Student: One glutamine on a strand of this bacterial CMP/dCMP-type deaminase domain-containing protein stands out, because it pairs backbone to backbone with a nanobody loop.

The target is: MYLTDSFFMQAAYKQAICAYNQNEVPVGAVIIAPDGAIVAQAYNMVEQTNNPFAHAEMLAIEAAASSIGDWRLQGYSIYVTLEPCALCMQAIIRSRISTLVFATRSLQEGFSLDRYTTFQLYQIPITIREGCGQRQAAELLRKFFRKKRRDGGKQEDIR

The starting nanobody is: QVQLVESGGGLVQAGDSLRLSCAASGRTFEFATMAWFRQAPGKEREFVAAIWTISGKTYYADSVRGRFTISKDNAKNTVNLRMNSLKSEDTAIYYCAASPGAALPGLRLPKVYEYWGQGTQVTVSS

The two are predicted to dock like this:
Amino acid sequence: MYLTDSFFMQAAYKQAICAYNQNEVPVGAVIIAPDGAIVAQAYNMVEQTNNPFAHAEMLAIEAAASSIGDWRLQGYSIYVTLEPCALCMQAIIRSRISTLVFATRSLQEGFSLDRYTTFQLYQIPITIREGCGQRQAAELLRKFFRKKRRDGGKQEDIR
Amino acid sequence: QVQLVESGGGLVQAGDSLRLSCAASGRTFEFATMAWFRQAPGKEREFVAAIWTISGKTYYADSVRGRFTISKDNAKNTVNLRMNSLKSEDTAIYYCAASPGAALPGLRLPKVYEYWGQGTQVTVSS
């Protein structure tokens, strides 16, 4: 476990709380420059924007690329509270992000569930770490879906 | 708890300049996006300008580009809107807004912003 992982994952977790408070699936993400600066922070905004692609990772990548004026994020790291889905994982790869750290696995939609994905074909040179902040992230997700069940929310609309 | 308070509004003549300020208590530098919107009588609230607070990158509505400048002041914990070459069409209530996350696809949409000030009146007479 890298000592700086806890610091950056806590920043992503604060974004996840923002999503929770907006009745969004509570996922947060931050992007870190090679010098350690936070260059983007975002949370899930699918319902707020009526955009199925407005995941925390997608919004963070777009904000980082826009801020530096370059789509190439080589040397950058992304911290996200939930294992990226296949779509977001492809976006991470296409943006050339060097490191992915995620807190908790997505048992239904995580990128690792698809054993025949592009990741197997490309031999992608990305460092992946998991588990930092897992308990907090998992608890927030469980709390969100319990709230949705009490309010009559759909179970199939899990990110 | 976050509060946003606008100041600097007033009555001016066409061609004048005016500077609006938005003071935020709490976590101003943790907001990813801050913006100004305006609402003229009988019209919907419309986007004016936004700033990505970490990088300082700015975005403008076409109607104000080149005349208005959004900036942040870290020392005073404020976000400012300098308005030059004011026109009667700029008359409106101006609102400061903030979001904790990046909202670039939706930065022009009021519903993306969770925190709002109460507004400051800008009136431009011809």
């Amino acid at each position: 476990m890298y000592l700086t992982d806890s610091f950056f994952m806590q920043a992503a977790y604060k974004q996840a709380i923002c999503a929770y408070n907006q009745n969004e699936v509570p996922v947060g993400a931050v992007i870190i420059a090679p010098d350690g600066a936070i260059v983007a922070q975002a949370y899930n905004m699918v319902e707020q924007t009526n955009n199925p692609f407005a995941h925390a990772e997608m919004l963070a990548i777009e904000a980082a690329a826009s801020s530096i004026g370059d789509w190439r994020l080589q040397g950058y790291s992304i911290y996200v509270t939930l294992e990226p889905c296949a779509l977001c994982m492809q976006a991470i790869i296409r943006s050339r992000i060097s490191t992915l750290v995620f807190a908790t696995r997505s048992l239904q939609e995580g990128f690792s569930l698809d054993r025949y994905t592009t990741f197997q074909l490309y031999q992608i040179p990305i460092t992946i770490r998991e588990g930092c902040g897992q308990r907090q992230a998992a608890e927030l997700l469980r709390k969100f879906f319990r709230k949705k069940r009490r309010d009559g929310g759909k179970q199939e609309d899990i990110r | 708890q976050v509060q946003l308070v606008e100041s600097g509004g007033g009555l001016v003549q066409a061609g004048d300049s005016l500077r609006l300020s938005c003071a935020a208590s709490g976590r101003t530098f943790e907001f990813a996006t801050m913006a100004w919107f305006r609402q003229a009588p009988g019209k919907e609230r419309e986007f004016v300008a936004a700033i990505w607070t970490i990088s300082g990158k700015t975005y403008y509505a076409d109607s104000v580009r080149g005349r208005f400048t959004i900036s942040k002041d870290n020392a005073k914990n404020t976000v400012n809107l300098r308005m030059n070459s004011l026109k009667s069409e700029d008359t409106a209530i101006y609102y400061c807004a903030a979001s904790p996350g990046a909202a670039l696809p939706g930065l022009r949409l009021p519903k993306v912003y969770e925190y709002w000030g109460q507004g400051t009146q800008v009136t431009v007479s011809s």

Tutor: That is target Q41, numbering each chain sequentially, and its partner is binder A102 in CDR3. The site spans that strand and neighboring helices. All structures and binding effects here are computed estimates, untested by experiment.

Student: Binder Y59 in CDR2 grazes target S66, and L104 in CDR3 rests on target E62 and A63. Do Y59F and L104V make a better or a worse binder?

Tutor: A better one, by prediction, so this becomes the template for further edits. V104 meets target L59 and E62, F59 has no steady contact, and binder W52 shifts from target A40 to S66. Valine may fit the helix more comfortably, though either edit could be responsible.

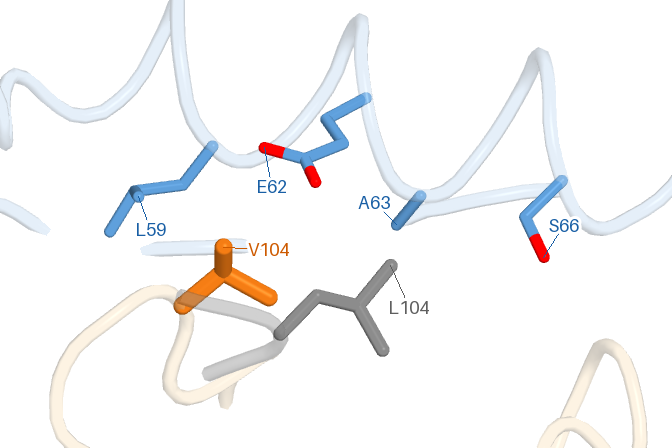
L104V is shown by target L59, E62, A63 and S66, with the old side chain gray, the new one orange and target residues blue. Here and below, any dashes link polar atoms that lie close in one sampled model; the text counts only contacts that most of the models share.

Student: Binder S55 in CDR2 lies against target S67, and L109 in CDR3 against target T49. Would S55D with L109Y tighten or loosen the grip?

Tutor: Loosen it greatly, the prediction says, and the template stays. No reliable bound arrangement emerges. Burying a charge or accommodating a larger ring could be costly.

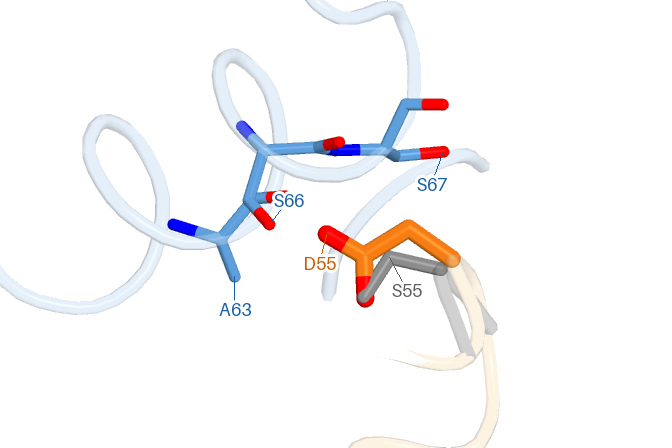
S55D is overlaid on the template's pose near target A63, S66 and S67.

Student: Verdict on S55R, G101L and G106D? S55 contacts target S67. In CDR3, G101 skims target Q15, Q41, A42, Y43 and M45, while G106 brushes T49.

Tutor: Strongly detrimental to predicted binding, so none is kept. The nanobody cannot be placed with confidence. Leucine may crowd the strand, or the new charges may lack partners.

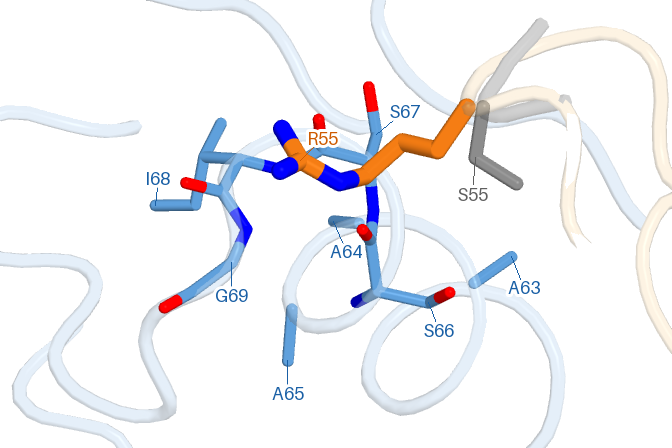
S55R is overlaid on the template's pose beside target residues A63 through G69.

Student: Binder W52 in CDR2 leans on target A63 and S66. Would the W52F variant be preferred over the template?

Tutor: Yes, it is predicted to bind better and takes over. F52 keeps A63 but leaves S66. Binder K57 now reaches target S66 and S67, and binder P105 reaches E62. The smaller ring probably lets its neighbors settle against the helix.

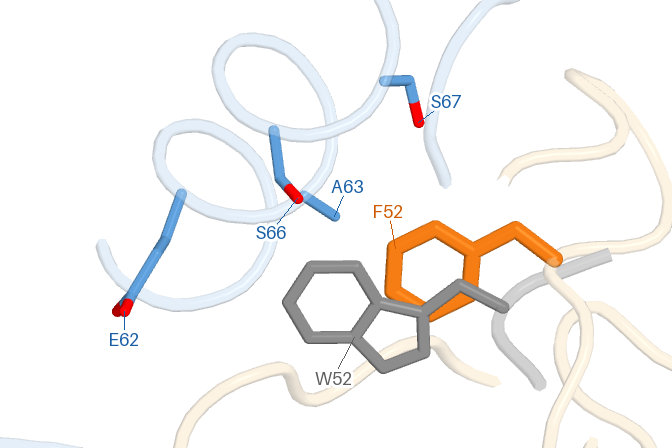
W52F appears with target E62, A63, S66 and S67.

Student: Binder S55 hydrogen-bonds to target S67, G106 now has no steady partner, and V112 in CDR3 touches target M45. Do S55T, G106L and V112F make the binder better or worse?

Tutor: Better, as modeled, and all three carry forward. T55 keeps the hydrogen bond and adds target V39, L106 covers M45 and T49, and F112 stays on M45. Binder A32 loses Q41, I54 loses V39, and P100 loses its backbone hydrogen bond to Q41. Added nonpolar contact plausibly outweighs those losses, but no single edit can take the credit.

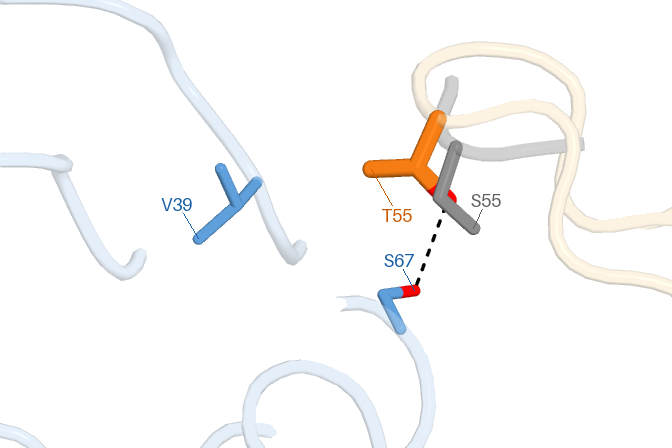
S55T is drawn with target V39 and S67.

Student: Binder F52 sits on target A63. Would F52L tighten or loosen the grip?

Tutor: The modeled grip loosens, so F52 stays. Leucine still touches A63, and binder I54 regains V39, but L106 loses M45. Phenylalanine may offer a useful flat face without tryptophan's bulk.

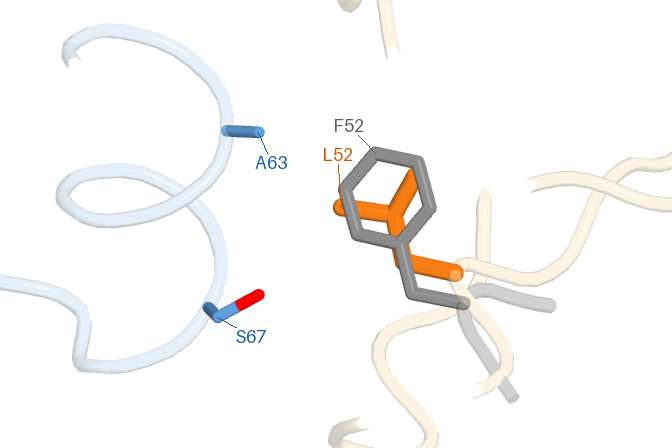
F52L is shown beside target A63 and S67.

Student: In CDR3, G101 lightly touches target Q15, Q41 and Y43, P105 rests on L59 and E62, and K111 hydrogen-bonds to the backbone of Q48. Verdict on G101F, P105W and K111H?

Tutor: Highly detrimental in the prediction, and the template stands. There is no trustworthy complex to inspect. The large rings may overfill the space between loop and target, though the histidine could also contribute.

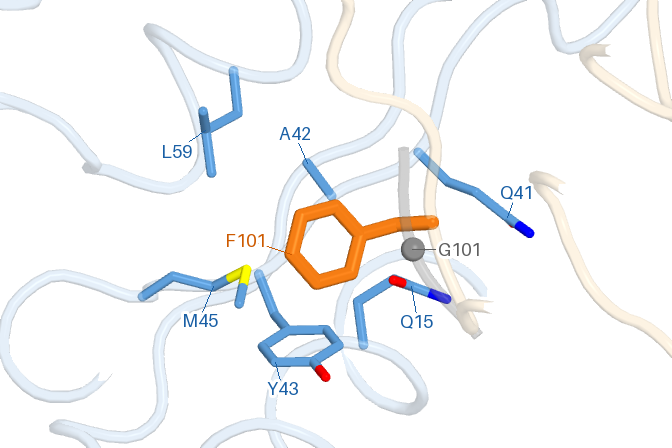
G101F appears among target Q15, Q41, A42, Y43, M45 and L59.

Student: Binder F52 contacts target A63, and L106 contacts M45 and T49. Would a variant with F52I and L106K be preferred?

Tutor: No, the template is expected to bind far better. The variant finds no convincing placement. Removing the ring and putting a charge beside methionine are both plausible causes.

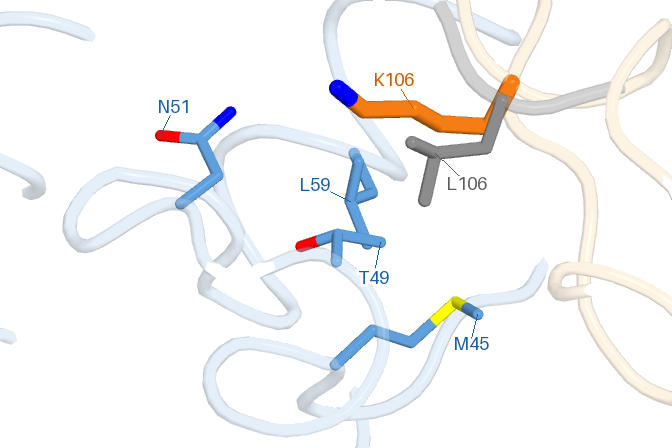
L106K is drawn near target M45, T49, N51 and L59.

Student: Binder I54 in CDR2 lies against target I38 and Q41. Does I54F give a better or a worse binder?

Tutor: A better predicted binder, and the new template. F54 retains those contacts and adds target V39. Its broader ring likely covers more of this nonpolar patch where the strand begins.

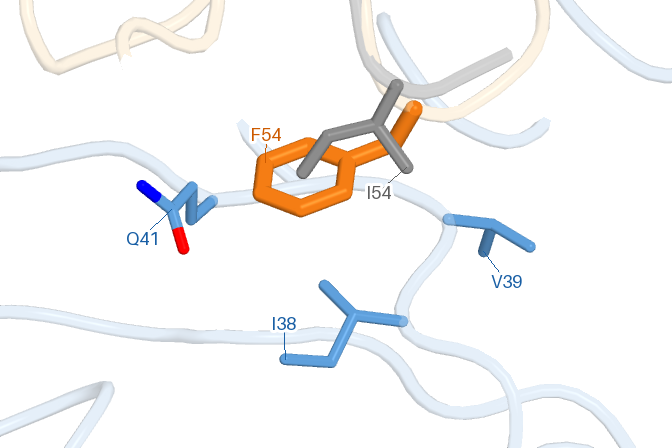
I54F is shown with target I38, V39 and Q41.

Student: Binder E30 in CDR1 only grazes target Q41. Would E30D tighten or loosen the hold?

Tutor: Neither, by prediction, so E30 remains. Aspartate also just grazes Q41, while binder E114 loses some contact with target Q22. The position seems too peripheral for shortening to matter.

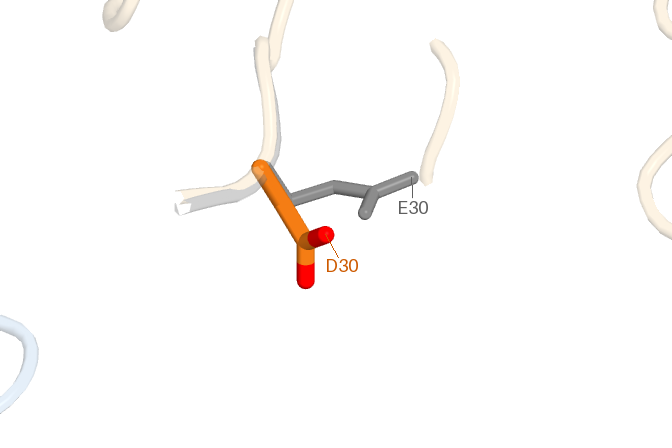
E30D is shown with no target residue close enough to draw.

Student: Binder V104 rests on target E62 and A63, and E114 in CDR3 lies against Q22 and hydrogen-bonds to it. Verdict on V104A with E114A?

Tutor: Detrimental to computed binding, so both are dropped. A104 hardly reaches E62 and S66, and A114 hardly reaches Q22. Binder P105 gains E62, while L106 loses M45. Alanine probably gives up useful contact at one or both positions.

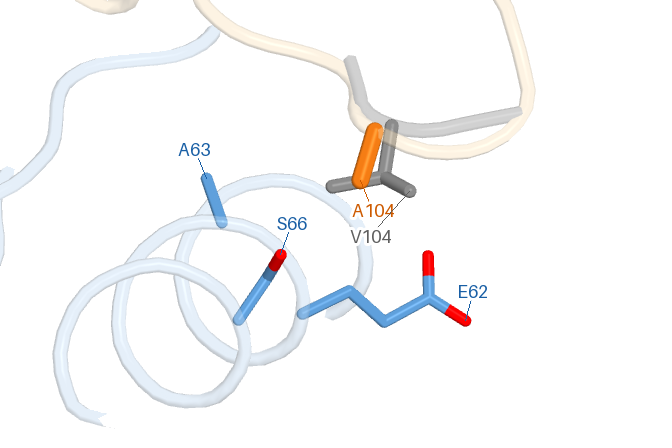
V104A appears beside target E62, A63 and S66.

Student: Binder G101 skims target Q15, Q41, A42 and Y43. Would the G101A variant be preferred?

Tutor: No, neither is predicted to bind better, and glycine stays. The methyl group nestles against A42 and Y43, but binder P100, V104 and E114 lose contact with Y43, A63 and Q22 respectively. Gains and losses may cancel.

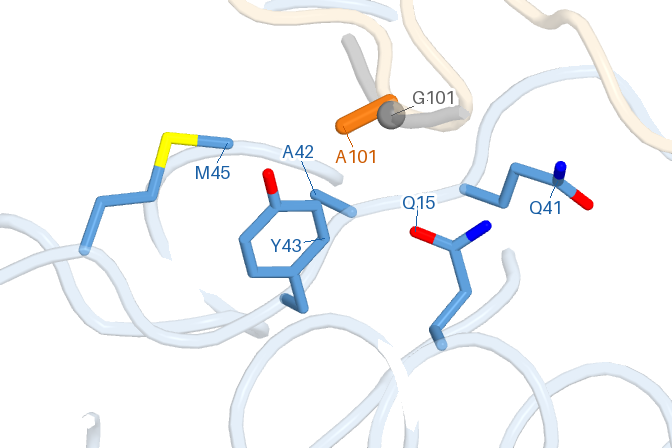
G101A is drawn among target Q15, Q41, A42, Y43 and M45.

Student: Binder A103 in CDR3 touches target L59. Is the binder better or worse with A103M?

Tutor: Worse, as modeled, so alanine is retained. Methionine contacts target M45 instead, while binder P105 gains E62 and F112 gains Q48 and T49. These contacts don't explain the decline.

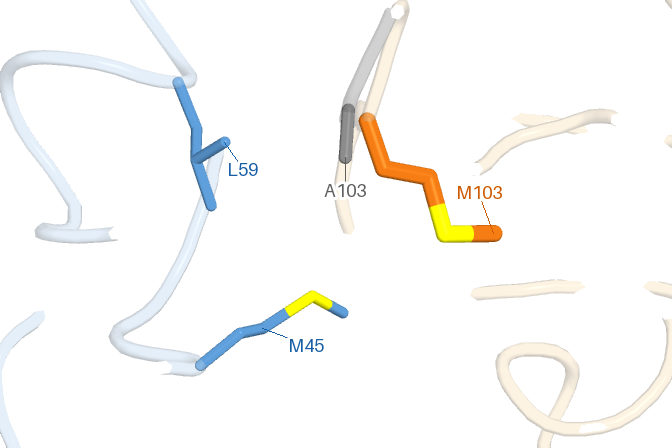
A103M is shown with target M45 and L59.

Student: Binder G101 brushes target Q15, Q41, A42 and Y43, and P105 now only brushes L59 and E62. Would G101A with P105S tighten or loosen the grip?

Tutor: Neither is expected, and the template is unchanged. A101 again meets A42 and Y43, and S105 stays as marginal as proline. Binder L106 gains target L59, while E114 loses some contact with Q22. Proline's ring seems dispensable here.

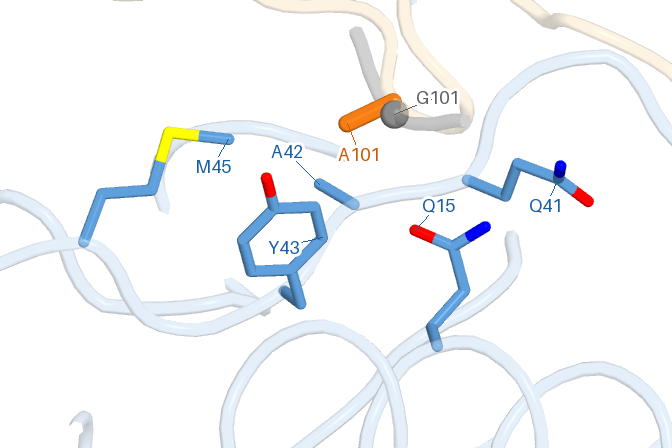
G101A in this variant appears by target Q15, Q41, A42, Y43 and M45.

Student: Binder K111 now makes only glancing contact with target Q48. Verdict on K111L?

Tutor: Neutral in the prediction, so lysine stays. Leucine touches Q48 just as lightly, suggesting that the charge contributes little.

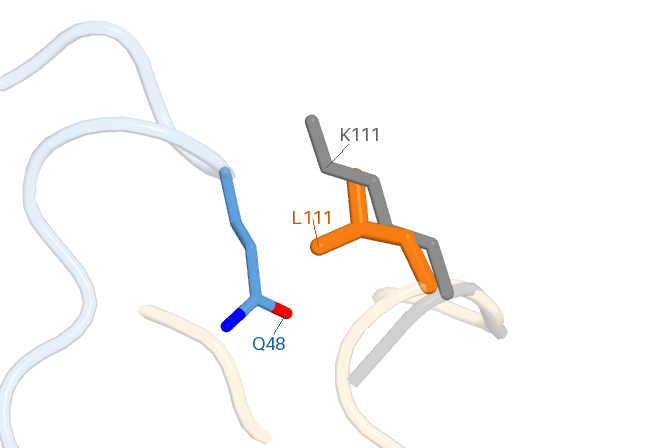
K111L is drawn next to target Q48.

Student: Binder A32 in CDR1 sits against target Q41. Would the A32G variant be preferred?

Tutor: No, modeled binding is comparable, and A32 remains. Glycine scarcely reaches Q41, so the methyl contact is probably minor.

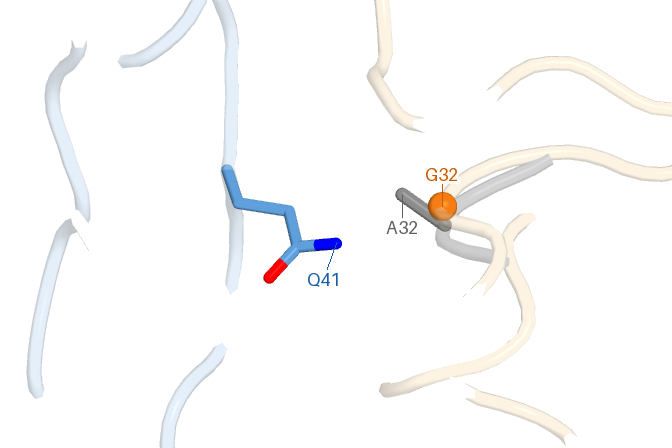
A32G is shown beside target Q41.

Student: Which design comes out best overall?

Tutor: The template carrying W52F, I54F, S55T, Y59F, L104V, G106L and V112F. It is predicted to bind far better than the start, with a confidently modeled interface.

Its sequence is: QVQLVESGGGLVQAGDSLRLSCAASGRTFEFATMAWFRQAPGKEREFVAAIFTFTGKTFYADSVRGRFTISKDNAKNTVNLRMNSLKSEDTAIYYCAASPGAAVPLLRLPKFYEYWGQGTQVTVSS

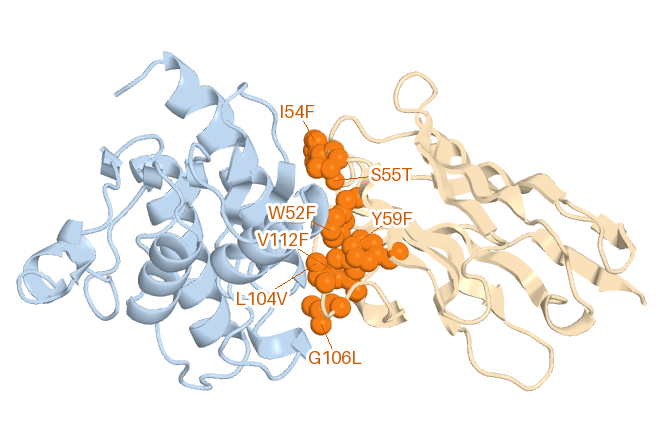
The final complex has the target in pale blue and the binder in pale orange, with side chains that differ from the start as orange spheres.

Student: So what does this target want from a binder?

Tutor: In CDR2, the predictions favor phenylalanine at 52 against target A63, and at 54 over I38, V39 and Q41, each supported by an isolated edit. With credit shared among grouped edits, they also favor a small neutral hydroxyl side chain at 55 for target S67, valine at 104 against E62 and A63, and nonpolar L106 and F112 around M45.

CDR3 also supplies backbone hydrogen bonds, from P100 to target Q15 and Q41 and from A102 to Q41, while polar E114 pairs with target Q22. The predictions favor keeping binder positions 101 and 103 small, and they tolerate the isolated edits at 30, 32 and 111.

They disfavor losing the ring at 52 or trimming 104 and 114 together. Charges at 55 or 106 and bulk at 101 or 105 also look risky, although that evidence comes entirely from combined edits.